# Tuning a minibinder against SecB

The target is the preprotein translocase subunit SecB from Pseudomonadota.

Target sequence: MTISATLQDAIDNLKLQDVYLRDTFSRCHDDFDPKYPGDLETLKIQQMHAIRQTTIADVENNGKLVRVFVRLGVRWATPGDAQEEPEVFANIEAEFIAEYALDKEIEQTCIDEFAVQNASLHVWPYWREFLASQCERLRLPRIVLPTWQLPHHRREESPGH

Starting binder: MKLTIFVYFNGIFFTFSIRFSDDPDLSEIDVYYYIDDDGDVQVFIVDKEKLSAEEVKEYKEEIKKELEKVLKEVKQ

Backbone model:
């Protein structure tokens, strides 16, 4: 996919300052005990990786602070379908804040594109560690998330076959 | 009501921002998903006490369709 000039401008000017945990919960529901789970084969692992909110605030010296709220989760649940909500047996969720320094005007839609592509990349190692640690502590099956793949100079979409 | 959906797929999982286009009080919809054995995306809306059952079904289908569109584009 081609990176637009406005997205490239965001990448060049948003300088990551911090990534930190805002909110979390890790929970087994009802009488589910992952150490003695019974039949786990019927459960699906479902995922959430949401960009919740992006805020911009003025700071000293005409600078700006951009904060991106990223919420990530996994849950073990029955499959569910269009008519029936899944029954959830366990959740692990975390919300992180990625903070960026910025000293120019950037449009909100540009920041939103940056958030789904770049802020997620910056949060990913923190989520990988958090999820692995919580699974171990809860005796849930280990989930090994992949590392985030680096872009391969792709500035244009490859043709289909 | 209309959703604004930003989606990125990195080859393994989706990242998304899903918002109501004209409701400043309800700015986001959170979803869980998985990709089933047939390769179809299954979507489940979280904590939607403010939505009717009909709205939940409508928005699930709209979100699913958008995710599947992005997934198809990456395969090319």
């Amino acid at each position: 996919m081609t990176i637009s000039a406005t997205l490239q401008d965001a990448i060049d000017n948003l300088k990551l300052q911090d990534v930190y945990l805002r909110d979390t919960f890790s929970r087994c529901h009802d009488d589910f005990d992952p150490k003695y789970p019974g039949d786990l084969e019927t459960l699906k692992i479902q995922q959430m990786h949401a960009i919740r909110q992006t805020t911009i605030a003025d700071v000293e010296n005409n600078g700006k602070l951009v904060r991106v709220f990223v919420r990530l989760g996994v849950r073990w649940a029955t499959p569910g379908d269009a008519q029936e909500e899944p029954e959830v047996f366990a959740n692990i969720e975390a919300e992180f804040i990625a903070e960026y320094a910025l000293d120019k005007e950037i449009e909100q839609t540009c920041i939103d594109e940056f958030a789904v592509q770049n802020a997620s990349l910056h949060v990913w190692p923190y989520w990988r560690e958090f999820l692995a640690s919580q699974c171990e502590r809860l005796r849930l099956p280990r989930i090994v998330l992949p590392t985030w793949q680096l872009p391969h100079h792709r500035r244009e979409e490859s043709p289909g076959h | 009501m209309k959703l604004t959906i930003f989606v990125y797929f990195n080859g393994i999982f989706f990242t998304f921002s899903i918002r109501f286009s004209d409701d400043p009080d309800l700015s986001e919809i959170d979803v869980y998903y998985y990709i089933d054995d047939d390769g179809d995306v299954q979507v489940f809306i979280v904590d939607k006490e403010k939505l009717s059952a009909e709205e939940v079904k409508e928005y699930k289908e709209e979100i699913k369709k958008e995710l599947e569109k992005v997934l198809k584009e990456v395969k090319q």

All structures and binding outcomes here are predicted by a model, not measured in an experiment.

## The binder's strands and their surroundings

Round 1 is Y32L, in the binder's third strand, and the model expects binding to fall sharply. Y32 lies against target Q46, Q47, M48, G73, V74 and R75, and hydrogen-bonds to target E93. With leucine, the binder cannot be placed reliably. Leucine has neither the flat ring nor the hydroxyl, so it probably cannot serve this partly polar site. The starting design remains the reference, meaning the best design so far, on which each change is made.

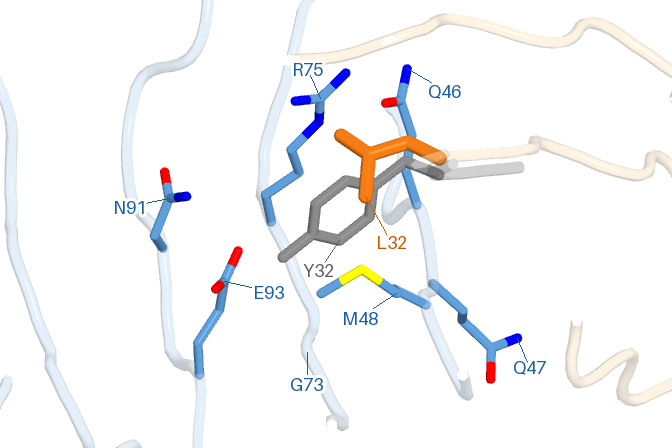
Y32L laid onto the earlier pose, with the old side chain gray, the new one orange and target residues, including Q46, M48, R75 and E93, blue. Dashes in these pictures mark polar contacts in a single prediction; the text goes by what most predictions agree on, which may be fewer bonds.

In round 2, the F6H variant is predicted to bind neither better nor worse than the reference. F6, in the first strand, rests against target D112, whereas histidine only grazes target V116. In this pose the phenyl ring seems to have little to lose.

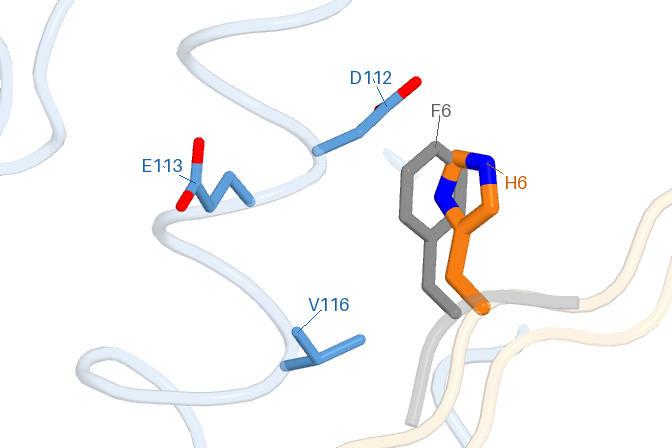
F6H with target D112, E113 and V116.

Round 3, A53E in the binder's helix, brings no predicted difference from the reference. Neither alanine nor glutamate keeps a lasting contact with SecB, so the added charge presumably has no partner.

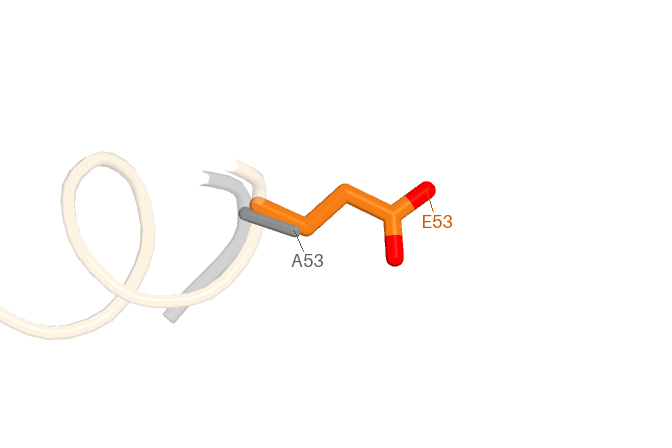
A53E, with no target residue near enough to draw.

For Y33F in round 4, the model expects binding to fall. Both residues touch target Q47 from the third strand and pair with its backbone, so the local contacts do not explain the drop. Elsewhere, binder F16 loses its packing on target M48 and H49, which suggests an indirect effect.

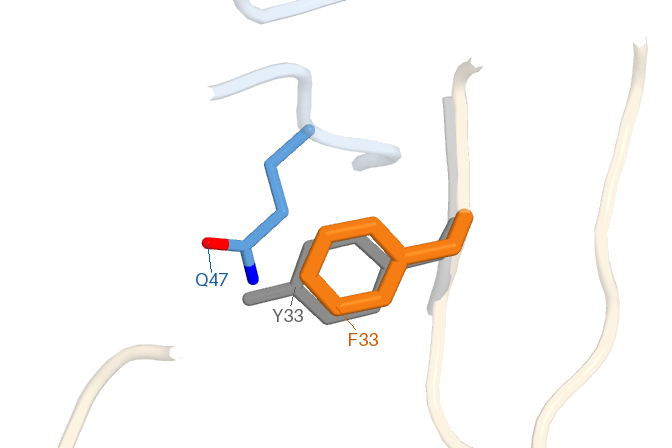
Y33F beside target Q47.

The R19Y variant of round 5 looks level with the reference in predicted binding. This loop position gives up a salt bridge to target D112, and tyrosine finds no steady partner. The binder also shifts, so that its T4 and F6 form backbone hydrogen bonds with target I51 and H49, respectively. The new strand pairing may offset what is lost, but the change is not kept.

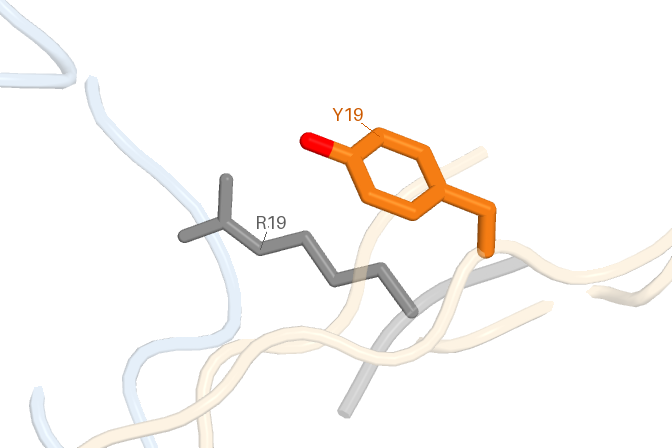
R19Y, with the old binder laid onto the new pose and no target residue close enough to show.

Round 6, Y34D in the third strand, is a predicted improvement on the reference. Tyrosine leans on target K44, Q46 and P79. Aspartate lets go of the proline, stays against the other two and adds a hydrogen bond to target Q46. A short, acidic side chain plausibly suits a lysine and a glutamine better than a bulky ring does.

The pose moves as well. Binder T4 pairs with target I51, and binder F6 leaves target D112 for a site that includes target H49, I51, S120 and W124. R19Y produces similar pairing without a gain, so the pairing alone is unlikely to be the explanation. Y34D is carried forward in the new reference.

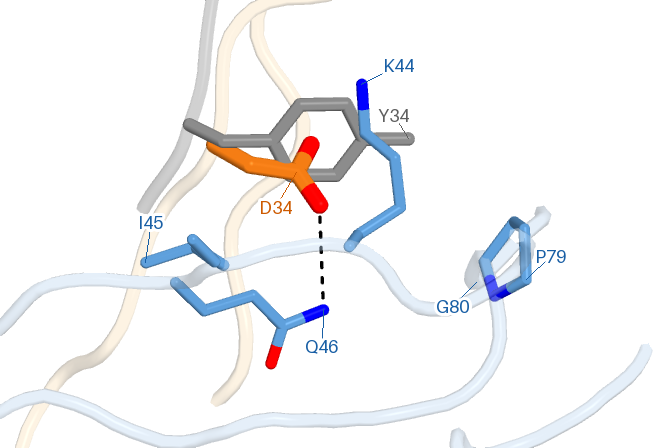
Y34D with target K44, I45, Q46, P79 and G80.

## Around the pairing with target H49 and I51

For E28Y in round 7, the model expects binding to hold. The loop glutamate only brushes target R52, while tyrosine settles against target R52 and Q53. However, the binder shifts and its T4 loses the backbone bond to target I51. Better local packing seems to be traded against contacts elsewhere, and E28 stays.

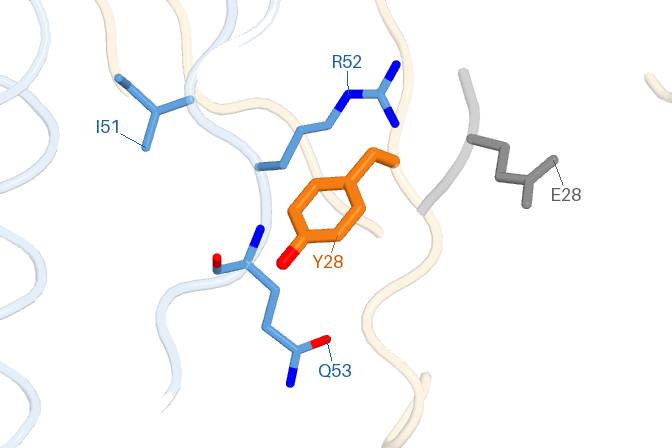
E28Y near target I51, R52 and Q53, with the old binder laid onto the new pose.

In round 8, the F13H variant is predicted to be a worse binder than the reference. F13, in the second strand, sits among target S120, L121, W124 and W148, a largely hydrophobic patch. Histidine keeps target W124 but hydrogen-bonds to target Q47 and H49, in a shifted pose that lacks the binder's T4 pairing. In this background, the polar bonds apparently do not repay the lost packing.

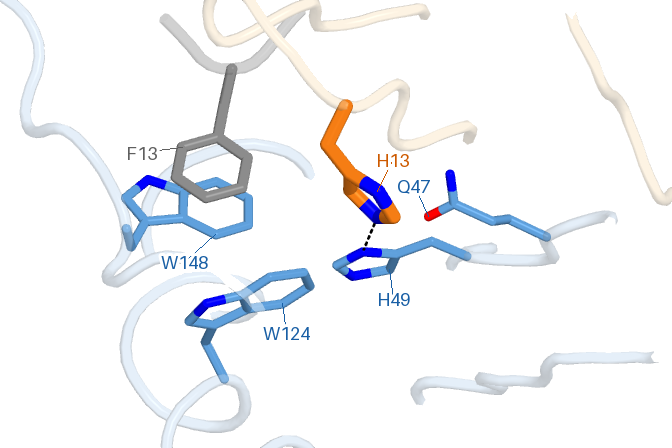
F13H with target Q47, H49, W124 and W148, the old binder overlaid on the new pose.

Round 9, G39Y in the fourth strand, is a predicted step back. Neither residue has a steady contact with the target, yet the pose changes and binder T4 comes away from target I51 and V116. Glycine may allow a backbone shape that tyrosine disfavors, though the contacts cannot establish that.

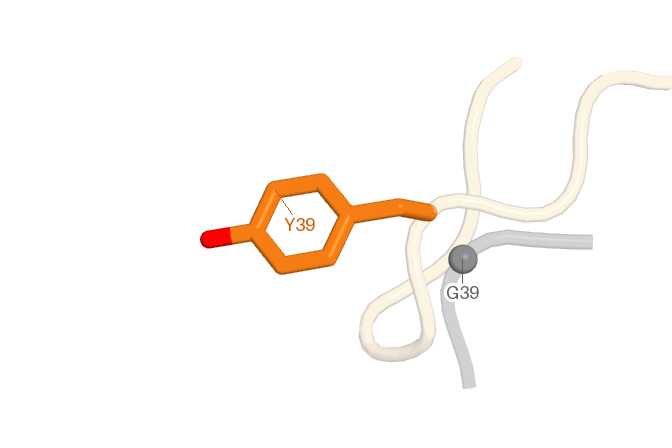
G39Y, with no target residue within drawing range.

For F6E in round 10, the model expects binding to drop. In the current reference, F6 pairs with the backbone of target H49 and nestles among target H49, A50, I51, V70, L72, S120 and W124. Glutamate loses all of this and rests only on target V116 as the binder moves. Burying a charge in such a nonpolar site is probably too costly.

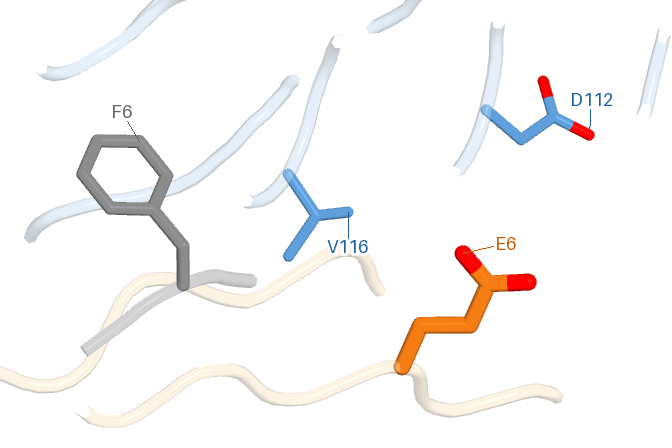
F6E with target D112 and V116, the old binder laid onto the new pose.

The F6M variant in round 11 looks weaker than the reference in the prediction. Methionine preserves the backbone bond to target H49 and touches target S120 and W148, but no longer reaches target I51, V70, L72 or W124. Hydrophobicity alone seems insufficient here: a flexible chain may fill the space less well than a rigid ring.

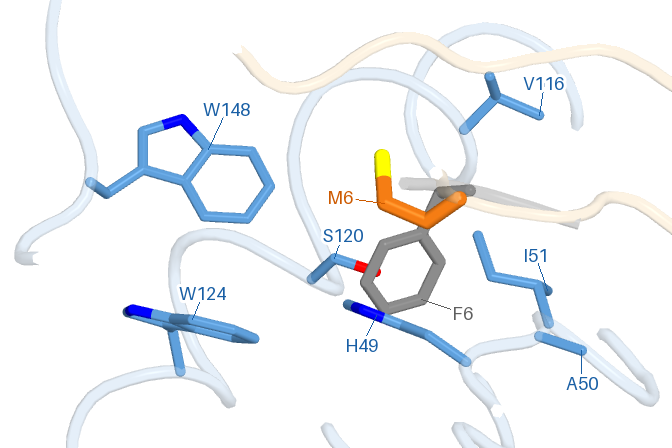
F6M among target H49, I51, S120, W124 and W148.

## The third and fourth strands, near target Q46 and R75

Round 12, Q42Y in the fourth strand, leaves predicted binding where it is. Glutamine skims target G80 and tyrosine makes fuller contact, but a glycine offers a ring little surface. The accompanying shift adds some contacts and removes others, with no evident net benefit.

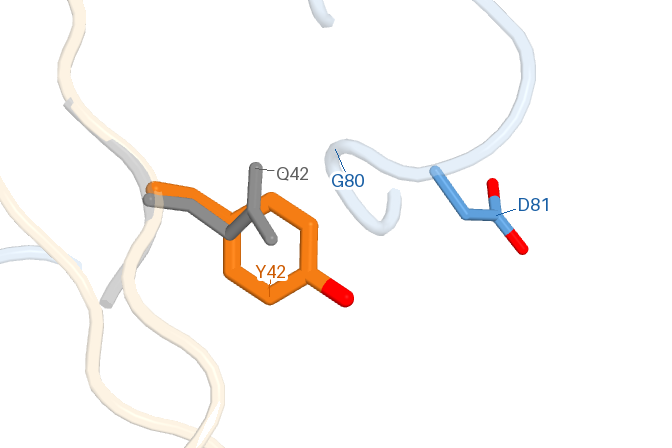
Q42Y beside target G80 and D81.

For Y32H in round 13, the model expects binding to fall steeply. Histidine retains only target M48 and R75 from tyrosine's broad footprint and loses the hydrogen bond to target E93. Binder D34 also loses its bond to target Q46. Together with Y32L, this suggests that the site needs tyrosine's size and reach, although neither change separates the ring's contribution from the hydroxyl's.

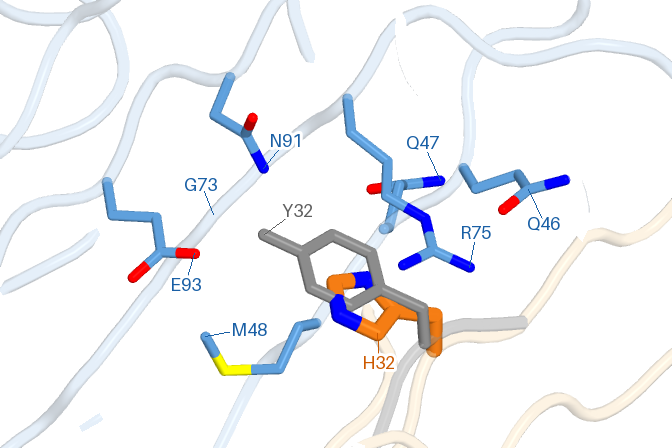
Y32H with target Q46, Q47, M48, R75 and E93.

In round 14, the Y33I variant is predicted to be a better binder than the reference. Isoleucine keeps the backbone pairing with target Q47 but drops the packing against it. The pose adjusts: binder L3 meets target R52, binder F6 reaches target W148, and binder Y8 gains a hydrogen bond with target Q47, while some T4 and F6 contacts go.

Beta-branched residues favor strands, so isoleucine may steady the backbone between binder Y32 and D34. Phenylalanine would offer no such benefit, which is compatible with round 4, although that is a different background. Y33I joins Y34D in the reference.

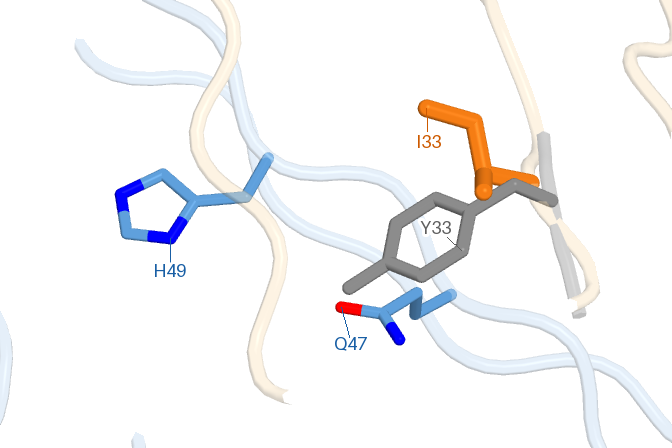
Y33I with target Q47 and H49.

Round 15, V46K in the fourth strand, is a computed regression from the new reference. Valine hardly reaches target R75, whereas lysine forms a salt bridge with target E93, so the contacts alone would suggest a gain. Possible costs are the loss of a good strand-forming residue and a positive charge placed near target R75.

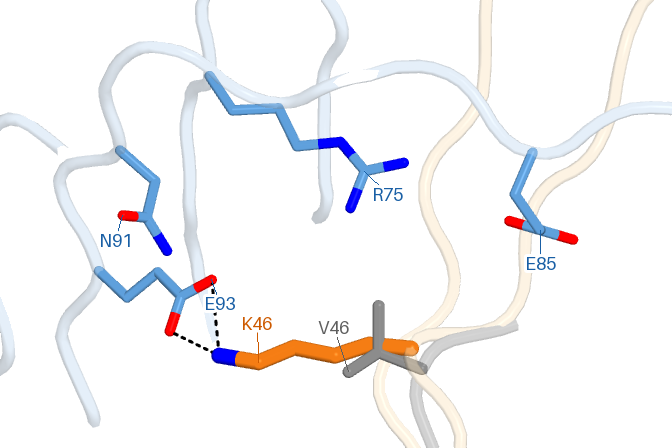
V46K with target R75, E85, N91 and E93.

For F44E in round 16, the model expects a large loss of binding. From the fourth strand, binder F44 spans target Q46 and P86, and glutamate keeps only the proline. The binder shifts, losing its L3 contact with target R52 and its T4 pairing with target I51. The ring probably braces this side of the interface, and a carboxylate may be unwelcome near target E84 and E85.

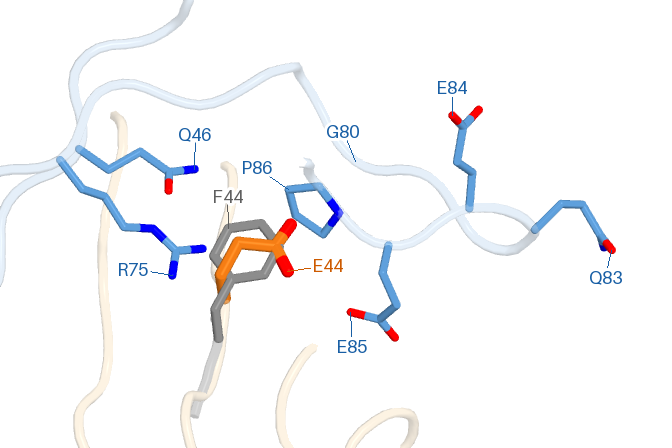
F44E with target Q46, R75, E84, E85 and P86.

## The second strand and a binder loop

The T15L variant of round 17 is modelled as a poorer binder than the reference. T15, in the second strand, has no steady partner in this pose. Leucine touches target V116, P151 and H153 and pairs with the backbone of target H152, while binder L3 loses target R52. These contacts do not readily explain the decline, though pinning down a possibly flexible target tail could carry a cost.

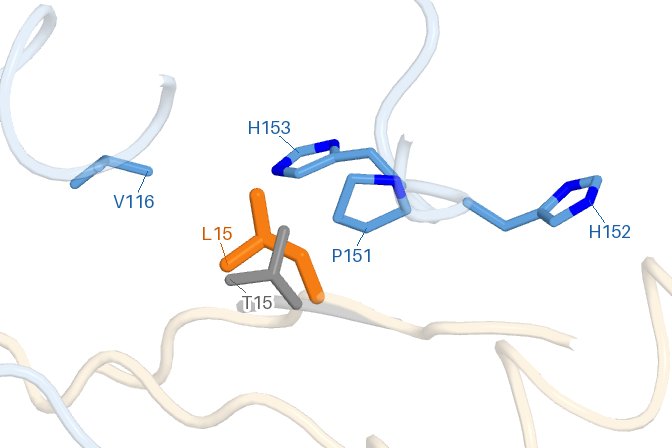
T15L with target V116, P151, H152 and H153.

Round 18, F13H again but now alongside Y33I, makes no predicted difference. Here F13 lies against target W124, W148 and Q149. Histidine stays on both tryptophans and forms a backbone bond with target Q149. Keeping target W148, which it loses in round 8, may be why the same change is now tolerated. The reference retains F13.

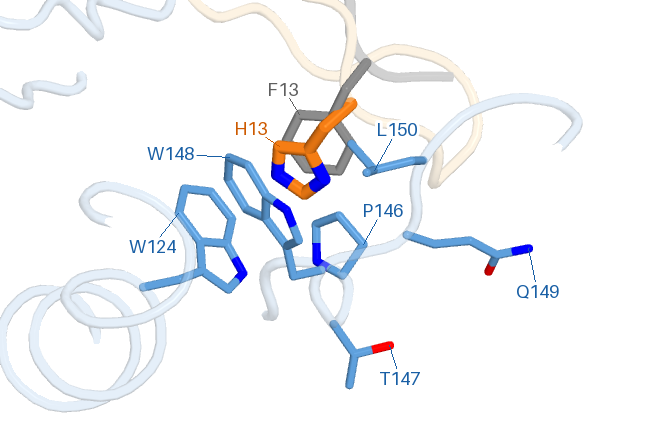
F13H with target W124, P146, W148 and Q149.

For D25V in round 19, the model expects binding to hold. This binder loop position has no lasting contact with SecB as either residue, so replacing a charge with a nonpolar group plausibly matters little. The change is not adopted.

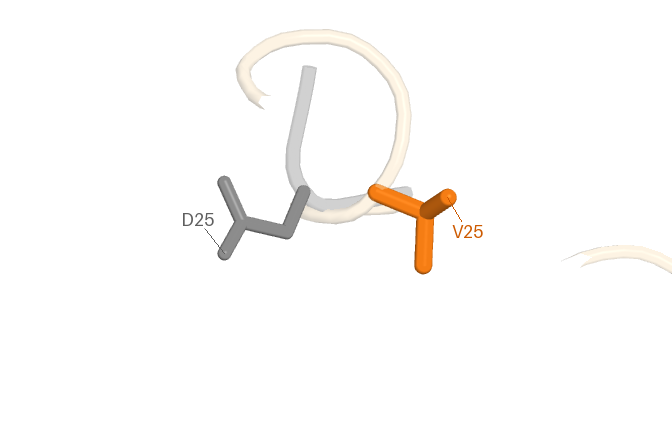
D25V, with no target residue close enough to appear.

## What SecB wants from a binder

The best design overall carries Y33I and Y34D. It is predicted to bind far better than the start, and its interface is modelled with confidence.

Final binder: MKLTIFVYFNGIFFTFSIRFSDDPDLSEIDVYIDIDDDGDVQVFIVDKEKLSAEEVKEYKEEIKKELEKVLKEVKQ

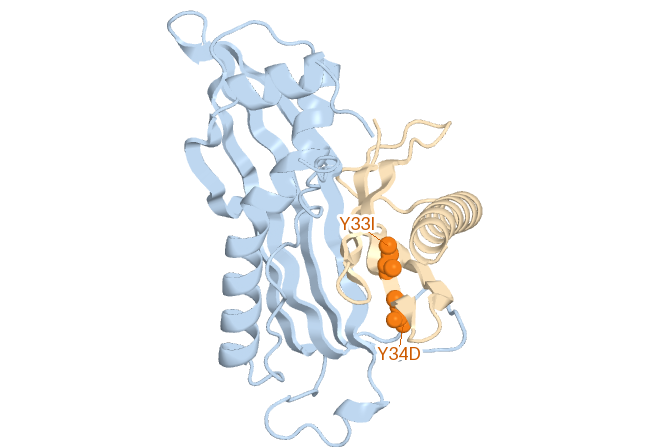
The whole final complex, with the target pale blue, the binder pale orange and the side chains that differ from the start as orange spheres.

The predictions favor a binder that pairs backbone to backbone with the target strand running from Q47 to I51, using binder positions 4, 6 and 33, and supports that pairing with aromatic side chains. The binder positions most sensitive to replacement are Y32, which covers the area around target M48 and R75 and bonds to target E93, and F44, which spans target Q46 and P86. Phenylalanine is preferred at binder position 6 once it sits by target H49 and I51. It is also the safer choice at position 13, against target W124 and W148, where tolerance of histidine depends on the background.

Next to Y32, the predictions favor isoleucine at binder position 33 and a small acid at 34, which in the final model forms a salt bridge with target K44. Binder D30 likewise bridges to target R52 and R71, although no round tests it.

The predictions argue against shrinking Y32, putting glutamate in place of F6 or F44, and swapping G39 for a bulky ring. They also give no reward for simply adding contacts at the margins: tyrosine at binder position 28 or 42 gains nothing, and lysine at 46 or leucine at 15 lowers expected binding despite making new interactions.